# A nanobody against a DUF2007 protein

The target is a DUF2007 domain-containing protein from Nitriliruptor sp., and the binder is a 126-residue nanobody.

Target: MLEQPEREQQRVVVIASDQAQADLLVAALQASGIPAAATITTVRLGHEWVQGHAVSVTATDEGLALALLRDLGAPPPPSTDDDPTRR

Starting nanobody: QVQLVESGGGSVQAGGSLRLSCAASGNTFSIIVMGWFRQAPGKEREGVAALNVRGGGTYYADSVKGRFTVSLDNAKNTVYLQMNSLKPEDTALYYCAALSSRPDGGSGGRTLSPYWGQGTQVTVSA

This is the structural model for those sequences.
């Protein structure tokens, strides 16, 4: 049988400072019907590379997740070479 | 500043029910999510249930879905976890948690801060 096409890449929508914040942000997205996960990753913060708890969703859900997080007051994710400038 | 106080833990036989309460005080206007986590000895803490305070949406871990119900009493700033059909596997220290969103001092951004209660023990005997 043909496999379903893979969804678009995971998109980081917020960086949490610790596991507790990340878990609650994932819970907030999940409670709003948006599947989400947190992973430890290295991100650019100003001029430094630091470890953070990246909360991600699928690319399909990115716009909705960013809108929800913006309504909650979360900052946008750090820029990357593939910066999804659209929020 | 948010303070969370859990109550309602205790010992019960399998098949029984308990209701946990978590009263929030302080700057409760800033709370956007409340939820319940649990940790059994030797295991990592896991999310059990969560509630989006603004929209009322809920989330449940697969292991508790259909047995546990999270709810909020806005007038009392209190979240509840009704636990039915309890199993020995539900034995754990249960924590109430809240995420707040408050303005930070920089450039109009906001700070998302987690708050945790002290935990309440739930013990389910066979």
């Amino acid at each position: 049988m043909l496999e379903q096409p893979e969804r678009e890449q995971q998109r980081v929508v917020v960086i949490a400072s610790d596991q507790a914040q990340a878990d609650l942000l994932v819970a907030a997205l999940q409670a709003s019907g948006i599947p989400a996960a947190a992973t430890i990753t290295t991100v650019r913060l100003g001029h430094e590379w630091v470890q953070g708890h990246a909360v991600s969703v699928t690319a399909t859900d990115e716009g909705l997740a960013l809108a929800l997080l913006r309504d909650l007051g979360a900052p946008p994710p750090p820029s990357t070479d593939d910066d999804p400038t659209r929020r | 500043q948010v303070q969370l106080v859990e109550s309602g833990g205790g010992s019960v036989q399998a098949g029984g029910s308990l209701r946990l309460s978590c009263a929030a005080s302080g700057n409760t206007f800033s709370i956007i999510v409340m939820g319940w986590f649990r940790q059994a000895p030797g295991k990592e803490r896991e999310g059990v249930a969560a509630l989006n305070v603004r929209g009322g949406g809920t989330y449940y871990a697969d292991s508790v879905k259909g047995r546990f119900t999270v709810s909020l009493d806005n007038a009392k700033n209190t979240v509840y976890l009704q636990m039915n059909s309890l199993k020995p596997e539900d034995t754990a220290l249960y924590y109430c948690a809240a995420l707040s969103s408050r303005p930070d001092g920089g450039s109009g951004g906001r700070t998302l801060s987690p708050y945790w209660g002290q935990g309440t023990q739930v013990t389910v005997s066979a």

The site comprises the target's helical stretch from Q19 to S32, helical D71 and L72, and the loop residues D18, G73 and A74. Numbering runs sequentially along each chain, not by an antibody scheme. All structures and outcomes here are computed predictions, plausible but untested by experiment. Changes are always to the binder, and each design is compared with the baseline, the best design so far.

## CDR2 and CDR3 along the helices

After S101A+L112V, the binder is predicted to hold the target more loosely than the starting baseline. In CDR3, S101 hydrogen-bonds to the backbone of target L72, while L112 rests on target L25 and A74 and bonds to Q21 through its backbone. The variant has no reliable pose; the lost hydroxyl or the shorter side chain could be responsible.

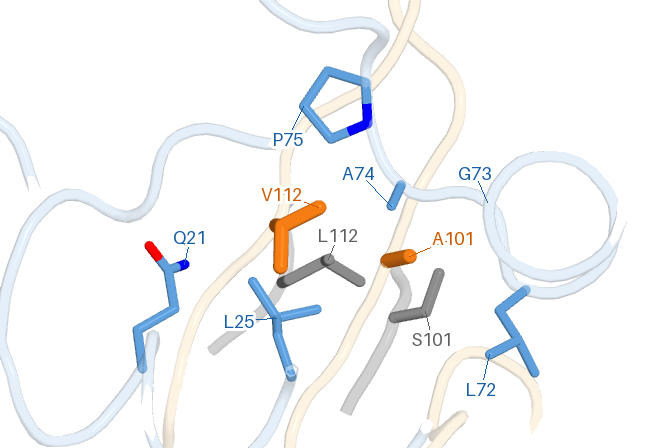
S101A+L112V near target Q21, L25 and L72, with old side chains gray, new ones orange and target residues blue. Dashes in these pictures mark polar contacts in a single prediction; the description keeps to bonds found in a majority of the models.

Flag on R54D+T58Y: probably no effect on predicted affinity. Aspartate gives up R54's hydrogen bond to the backbone of target D71, and position 58 still only grazes target Q30 and A31. That bond looks dispensable.

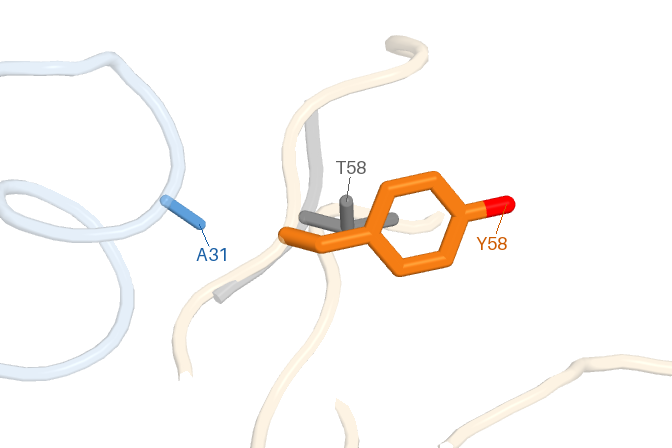
T58Y beside target A31.

With Y59T+L99F+P114I, the binder is expected to bind less strongly. In the baseline, Y59 lies on target Q30 and A31, L99 on L24 and L25, and P114 on A20 and Q21. Phenylalanine may crowd the leucines, but the variant cannot be placed reliably.

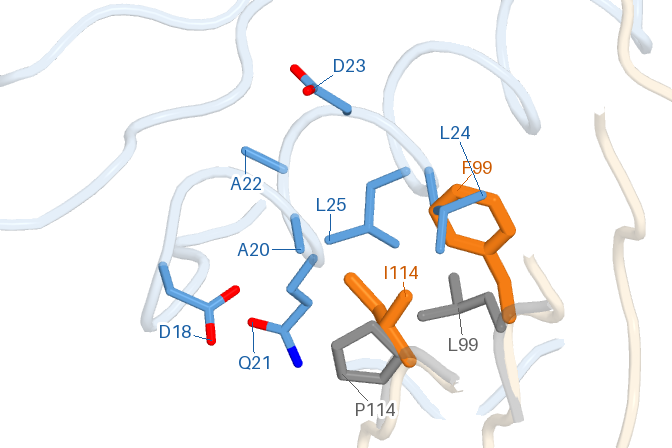
L99F+P114I, laid onto the baseline pose, near target A20, Q21, L24 and L25.

After Y59T alone, the modelled hold is about as tight as the baseline's. This suggests that the ring over target Q30 and A31 is not essential and that the preceding loss involves the other changes, although this pose is also uncertain.

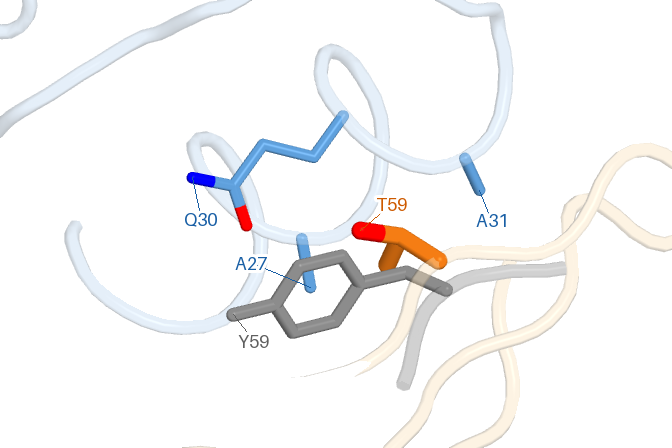
Y59T near target A27, Q30 and A31.

Flag on Y59I+A98D+S101Y: predicted affinity loss. Besides replacing Y59, this puts a charge at a position that brushes target L24 and a bulky ring where serine bonds to target L72. Either could be unwelcome, but no dependable pose shows which.

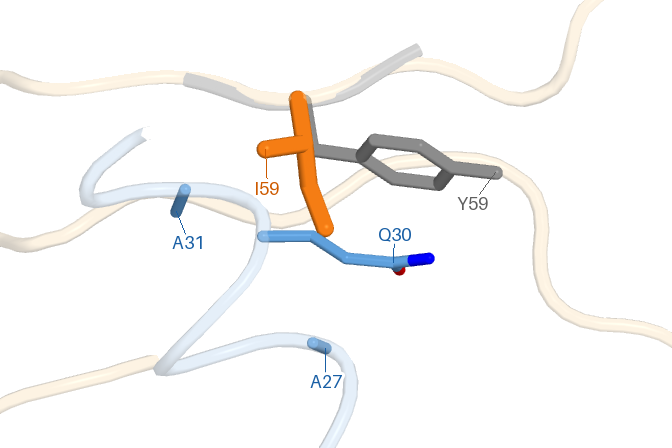
Y59I, laid onto the baseline pose, near target Q30 and A31.

Given N52G+S101T, the binder is predicted to bind less strongly, and its placement is unclear. Glycine cannot make N52's hydrogen bond to target S32, and threonine adds a methyl beside the backbone of target L72. Each replacement of S101 accompanies a loss, though none is tested alone.

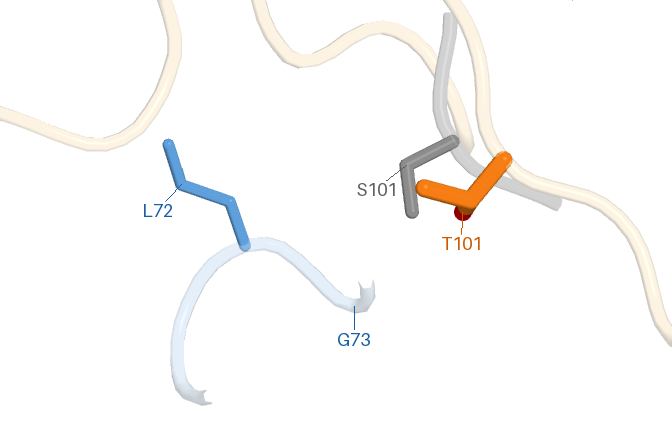
S101T beside target L72 and G73.

## The rim of the site

After N52T+R110Y, the predicted grip roughly matches the baseline's. T52 drops the bond to target S32, while Y110 extends arginine's contact with target G73 to A74 and P75. Binder S101 switches its bond from target L72 to G73, and L112 leaves target A74. Gains and losses may cancel.

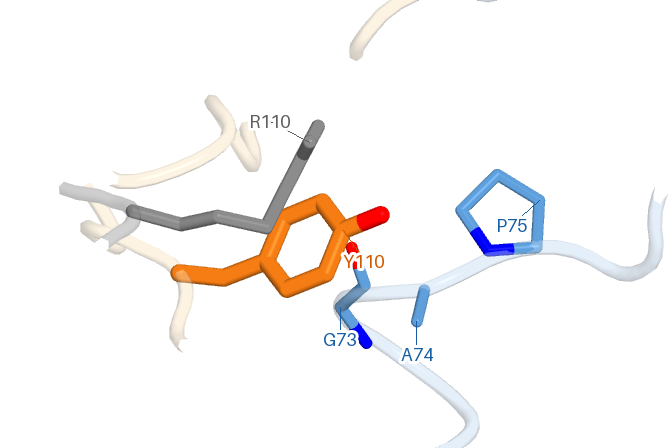
R110Y near target G73, A74 and P75, with the old binder laid onto the new pose.

Flag on P114D: predicted affinity gain. Proline touches target A20 and Q21; aspartate keeps only Q21 and sits near the like charge of target D18. These contacts do not explain the gain. P114D enters the baseline.

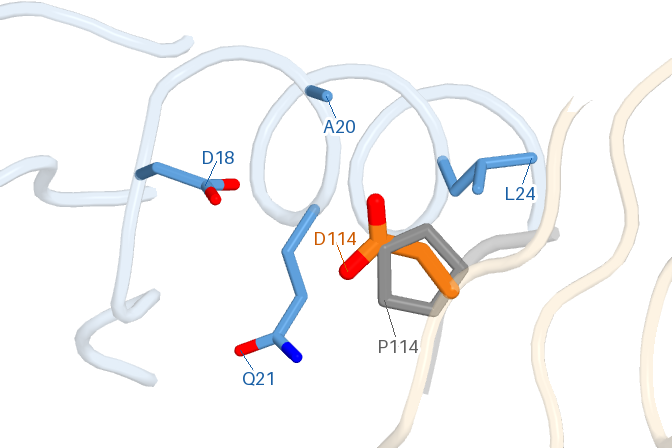
P114D near target D18, A20 and Q21.

With G57P, the binder is expected to bind less strongly. Glycine only skims target A31, whereas proline presses against A31 and S32. Despite the added contact, proline's rigid backbone may suit this part of CDR2 poorly.

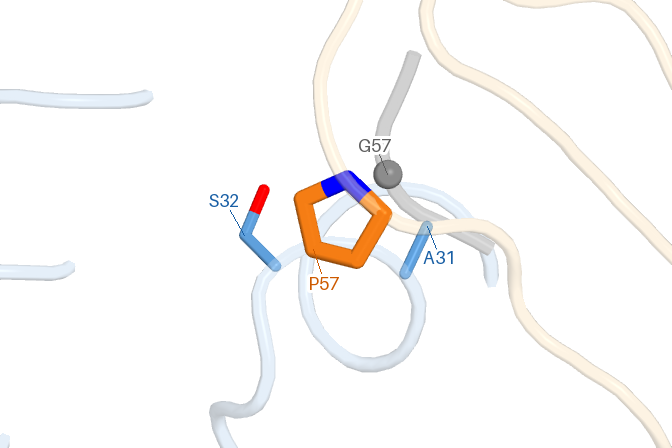
G57P beside target A31 and S32.

After A50I+G57R+L99F, the modelled hold is far looser than the baseline's, with no trustworthy pose. A50 and G57 lie lightly against the target's A27/A31 face, and L99 meets target L24 and L25. All three grow, so crowding is plausible.

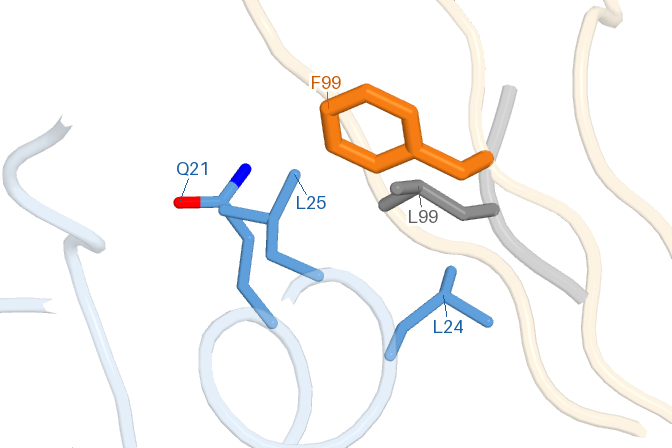
L99F near target Q21, L24 and L25.

Flag on G57Y+Y59M+S113I: predicted affinity loss. Larger residues replace G57 and S113, which just reach target A31 and Q21 respectively, and methionine replaces the ring over target Q30. The pose is unresolved, but position 57 again fares badly without glycine.

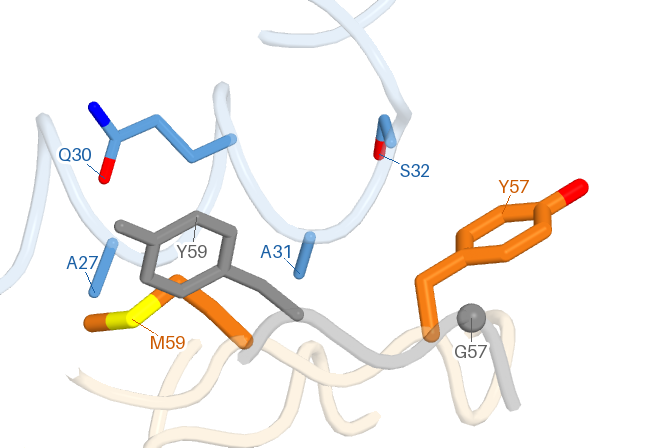
G57Y+Y59M near target Q30, A31 and S32.

## Around target A28 and L72

Given V33T+G55D, the binder is predicted to bind far more strongly, and both changes join the baseline. In CDR1, threonine covers target A28 as the similarly shaped valine does; position 55 has no lasting target contact either way. Binder S101, R110 and L112 now pack against target L72, while the Y59–A31 and R110–G73 contacts and the L112–Q21 bond (binder residues first) disappear. Better burial of L72 may explain the gain, which cannot be credited to either change alone.

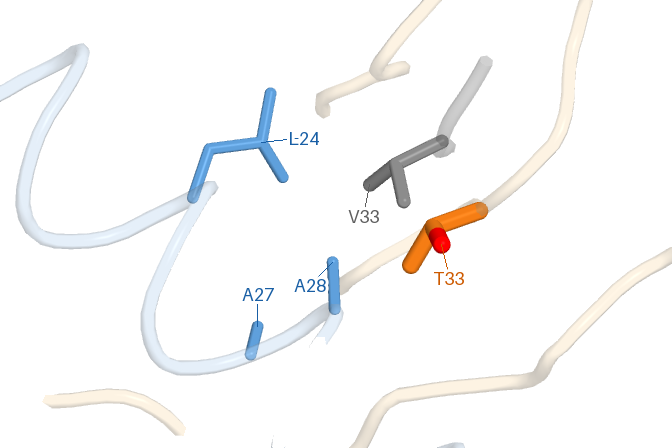
V33T near target L24, A27 and A28.

After T33S+G57F+R110K, the predicted hold is far looser, and the binder has no clear placement. Serine removes a methyl over target A28, phenylalanine adds bulk near target A31, and lysine replaces the arginine lying on target L72. Their effects cannot be separated.

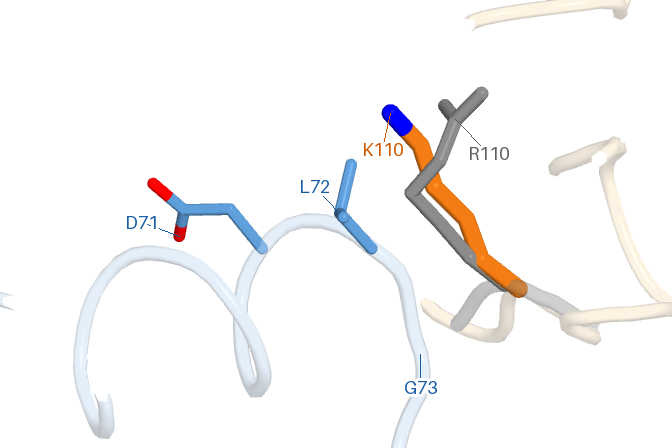
R110K, laid onto the baseline pose, near target D71, L72 and G73.

Flag on R102V+T111H+L112I: predicted affinity gain. Position 102 stays off the target, H111 only brushes target L72 and G73, and R110 leaves L72. Where L112 touches target L72, G73 and A74, isoleucine trades G73 for L25. Bridging the two target leucines plausibly helps, though this change is not isolated. All three are carried forward.

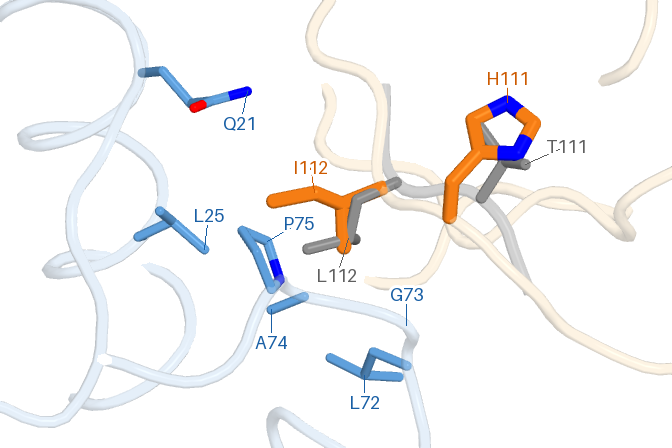
T111H+L112I near target L25, L72, G73 and A74.

With N52D, the binder is expected to bind about as strongly, so the baseline stands. Aspartate loses asparagine's contact with target A31 but keeps the hydrogen bond to S32, whose hydroxyl can pair with either side chain.

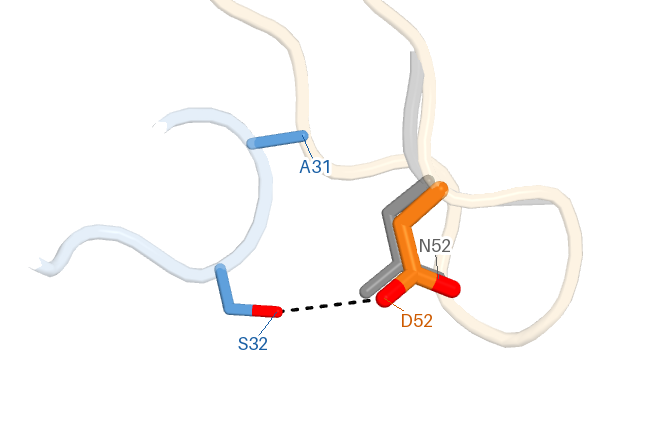
N52D beside target A31 and S32.

## The leucine patch and its surroundings

After H111L+I112R, the modelled hold is far looser than the baseline's. L111 settles on target G73, but R112 abandons isoleucine's place on target L25, L72 and A74, and S101 loses its bond to L72. Binder R54 gains a salt bridge to target D71 and L99 reaches target L72, without making up the loss. The nonpolar patch probably suits a charged side chain poorly.

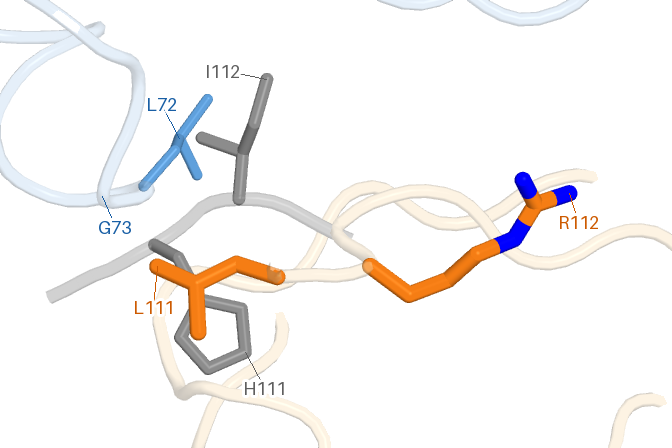
H111L+I112R near target L72 and G73, with the old binder laid onto the new pose.

Flag on I112Y: predicted affinity loss. Tyrosine keeps target L25 but swaps L72 and A74 for V14 and Q21, with a backbone bond to Q21. Binder S101 loses its hold on target L72, while N52 shifts from target A31 to A28 and L72. The ring seems too large to sit as isoleucine does.

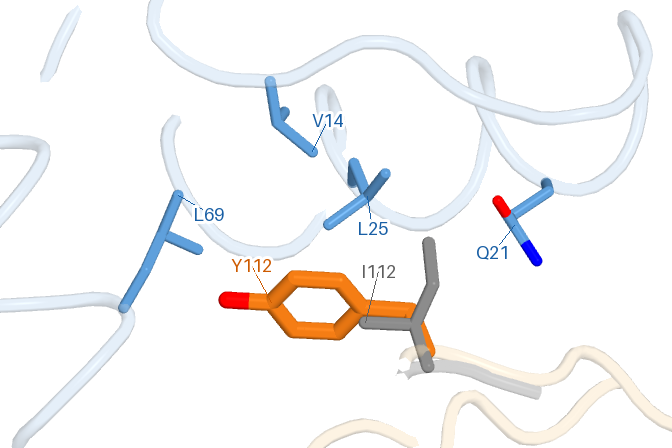
I112Y near target V14, Q21 and L25, with the old binder laid onto the new pose.

Given T33E+L51K, the binder is predicted to bind far less strongly, with no reliable pose. Long, charged side chains replace T33, over target A28, and L51, which grazes target A31. Those alanines offer no complementary charge, a likely source of trouble.

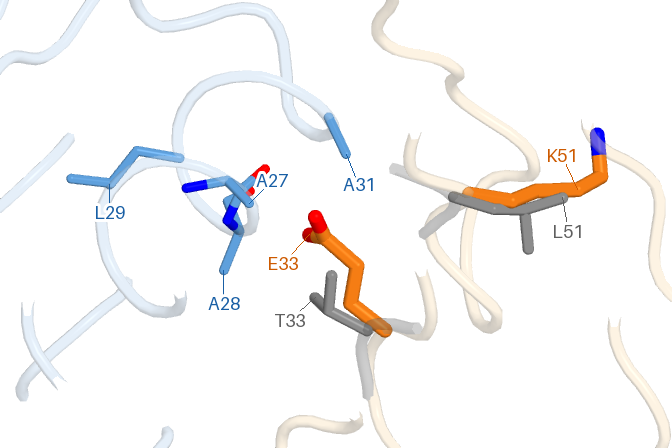
T33E+L51K, laid onto the baseline pose, near target A27, A28 and A31.

After G105D, the predicted hold is about as tight as the baseline's, and the change is not kept. Neither residue makes steady target contact. Framework R45 loses its contact with target A20 and its salt bridge to D23, at no apparent cost.

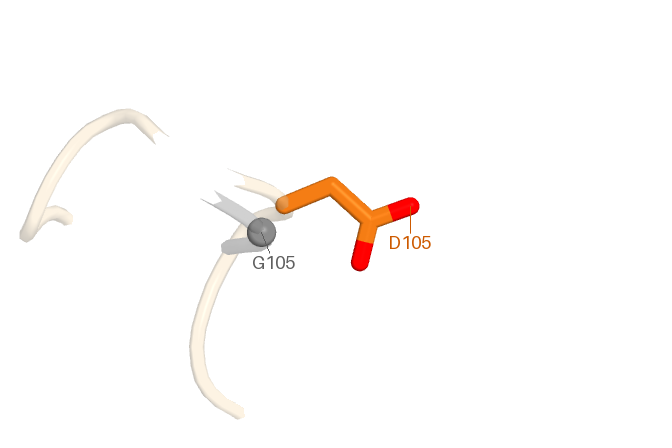
G105D, with no target residue close enough to be drawn.

## What the target wants

The best design carries V33T+G55D+R102V+T111H+L112I+P114D. It is predicted to bind far more strongly than the starting nanobody, with a confidently modelled interface.

Best design: QVQLVESGGGSVQAGGSLRLSCAASGNTFSIITMGWFRQAPGKEREGVAALNVRDGGTYYADSVKGRFTVSLDNAKNTVYLQMNSLKPEDTALYYCAALSSVPDGGSGGRHISDYWGQGTQVTVSA

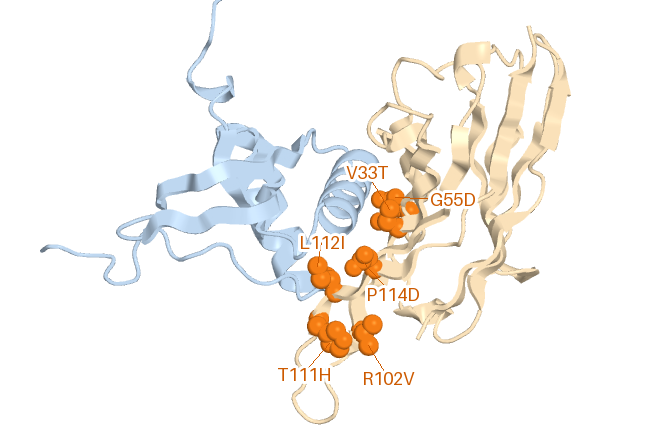
The whole final complex, with the target pale blue, the binder pale orange and side chains that differ from the start as orange spheres.

The predictions favor close nonpolar cover of target L24, L25 and L72. Binder F37, A97 and L99 meet L24, L99 and I112 meet L25, and I32, S101 and I112 surround L72. Position 112 does best with a medium-sized aliphatic side chain, and 101 with a small serine that bonds to L72's backbone.

Along the target's alanines, the predictions favor compact residues: threonine at binder 33 over A28, alanine at 50 over A27, and glycine at 57 beside A31. At the edges, asparagine or aspartate at 52 bonds to target S32, W116 covers target A20, and aspartate is favored at 114, bonding to target Q21 in the best design. Binder positions 54, 58, 59 and 105 appear more forgiving.

The clearest things to avoid are proline at 57 and tyrosine at 112, each predicted to weaken binding on its own. Evidence from combined changes also argues against charge at 33, 98 or 112, added bulk at 50, 57 or 99, and replacing S101.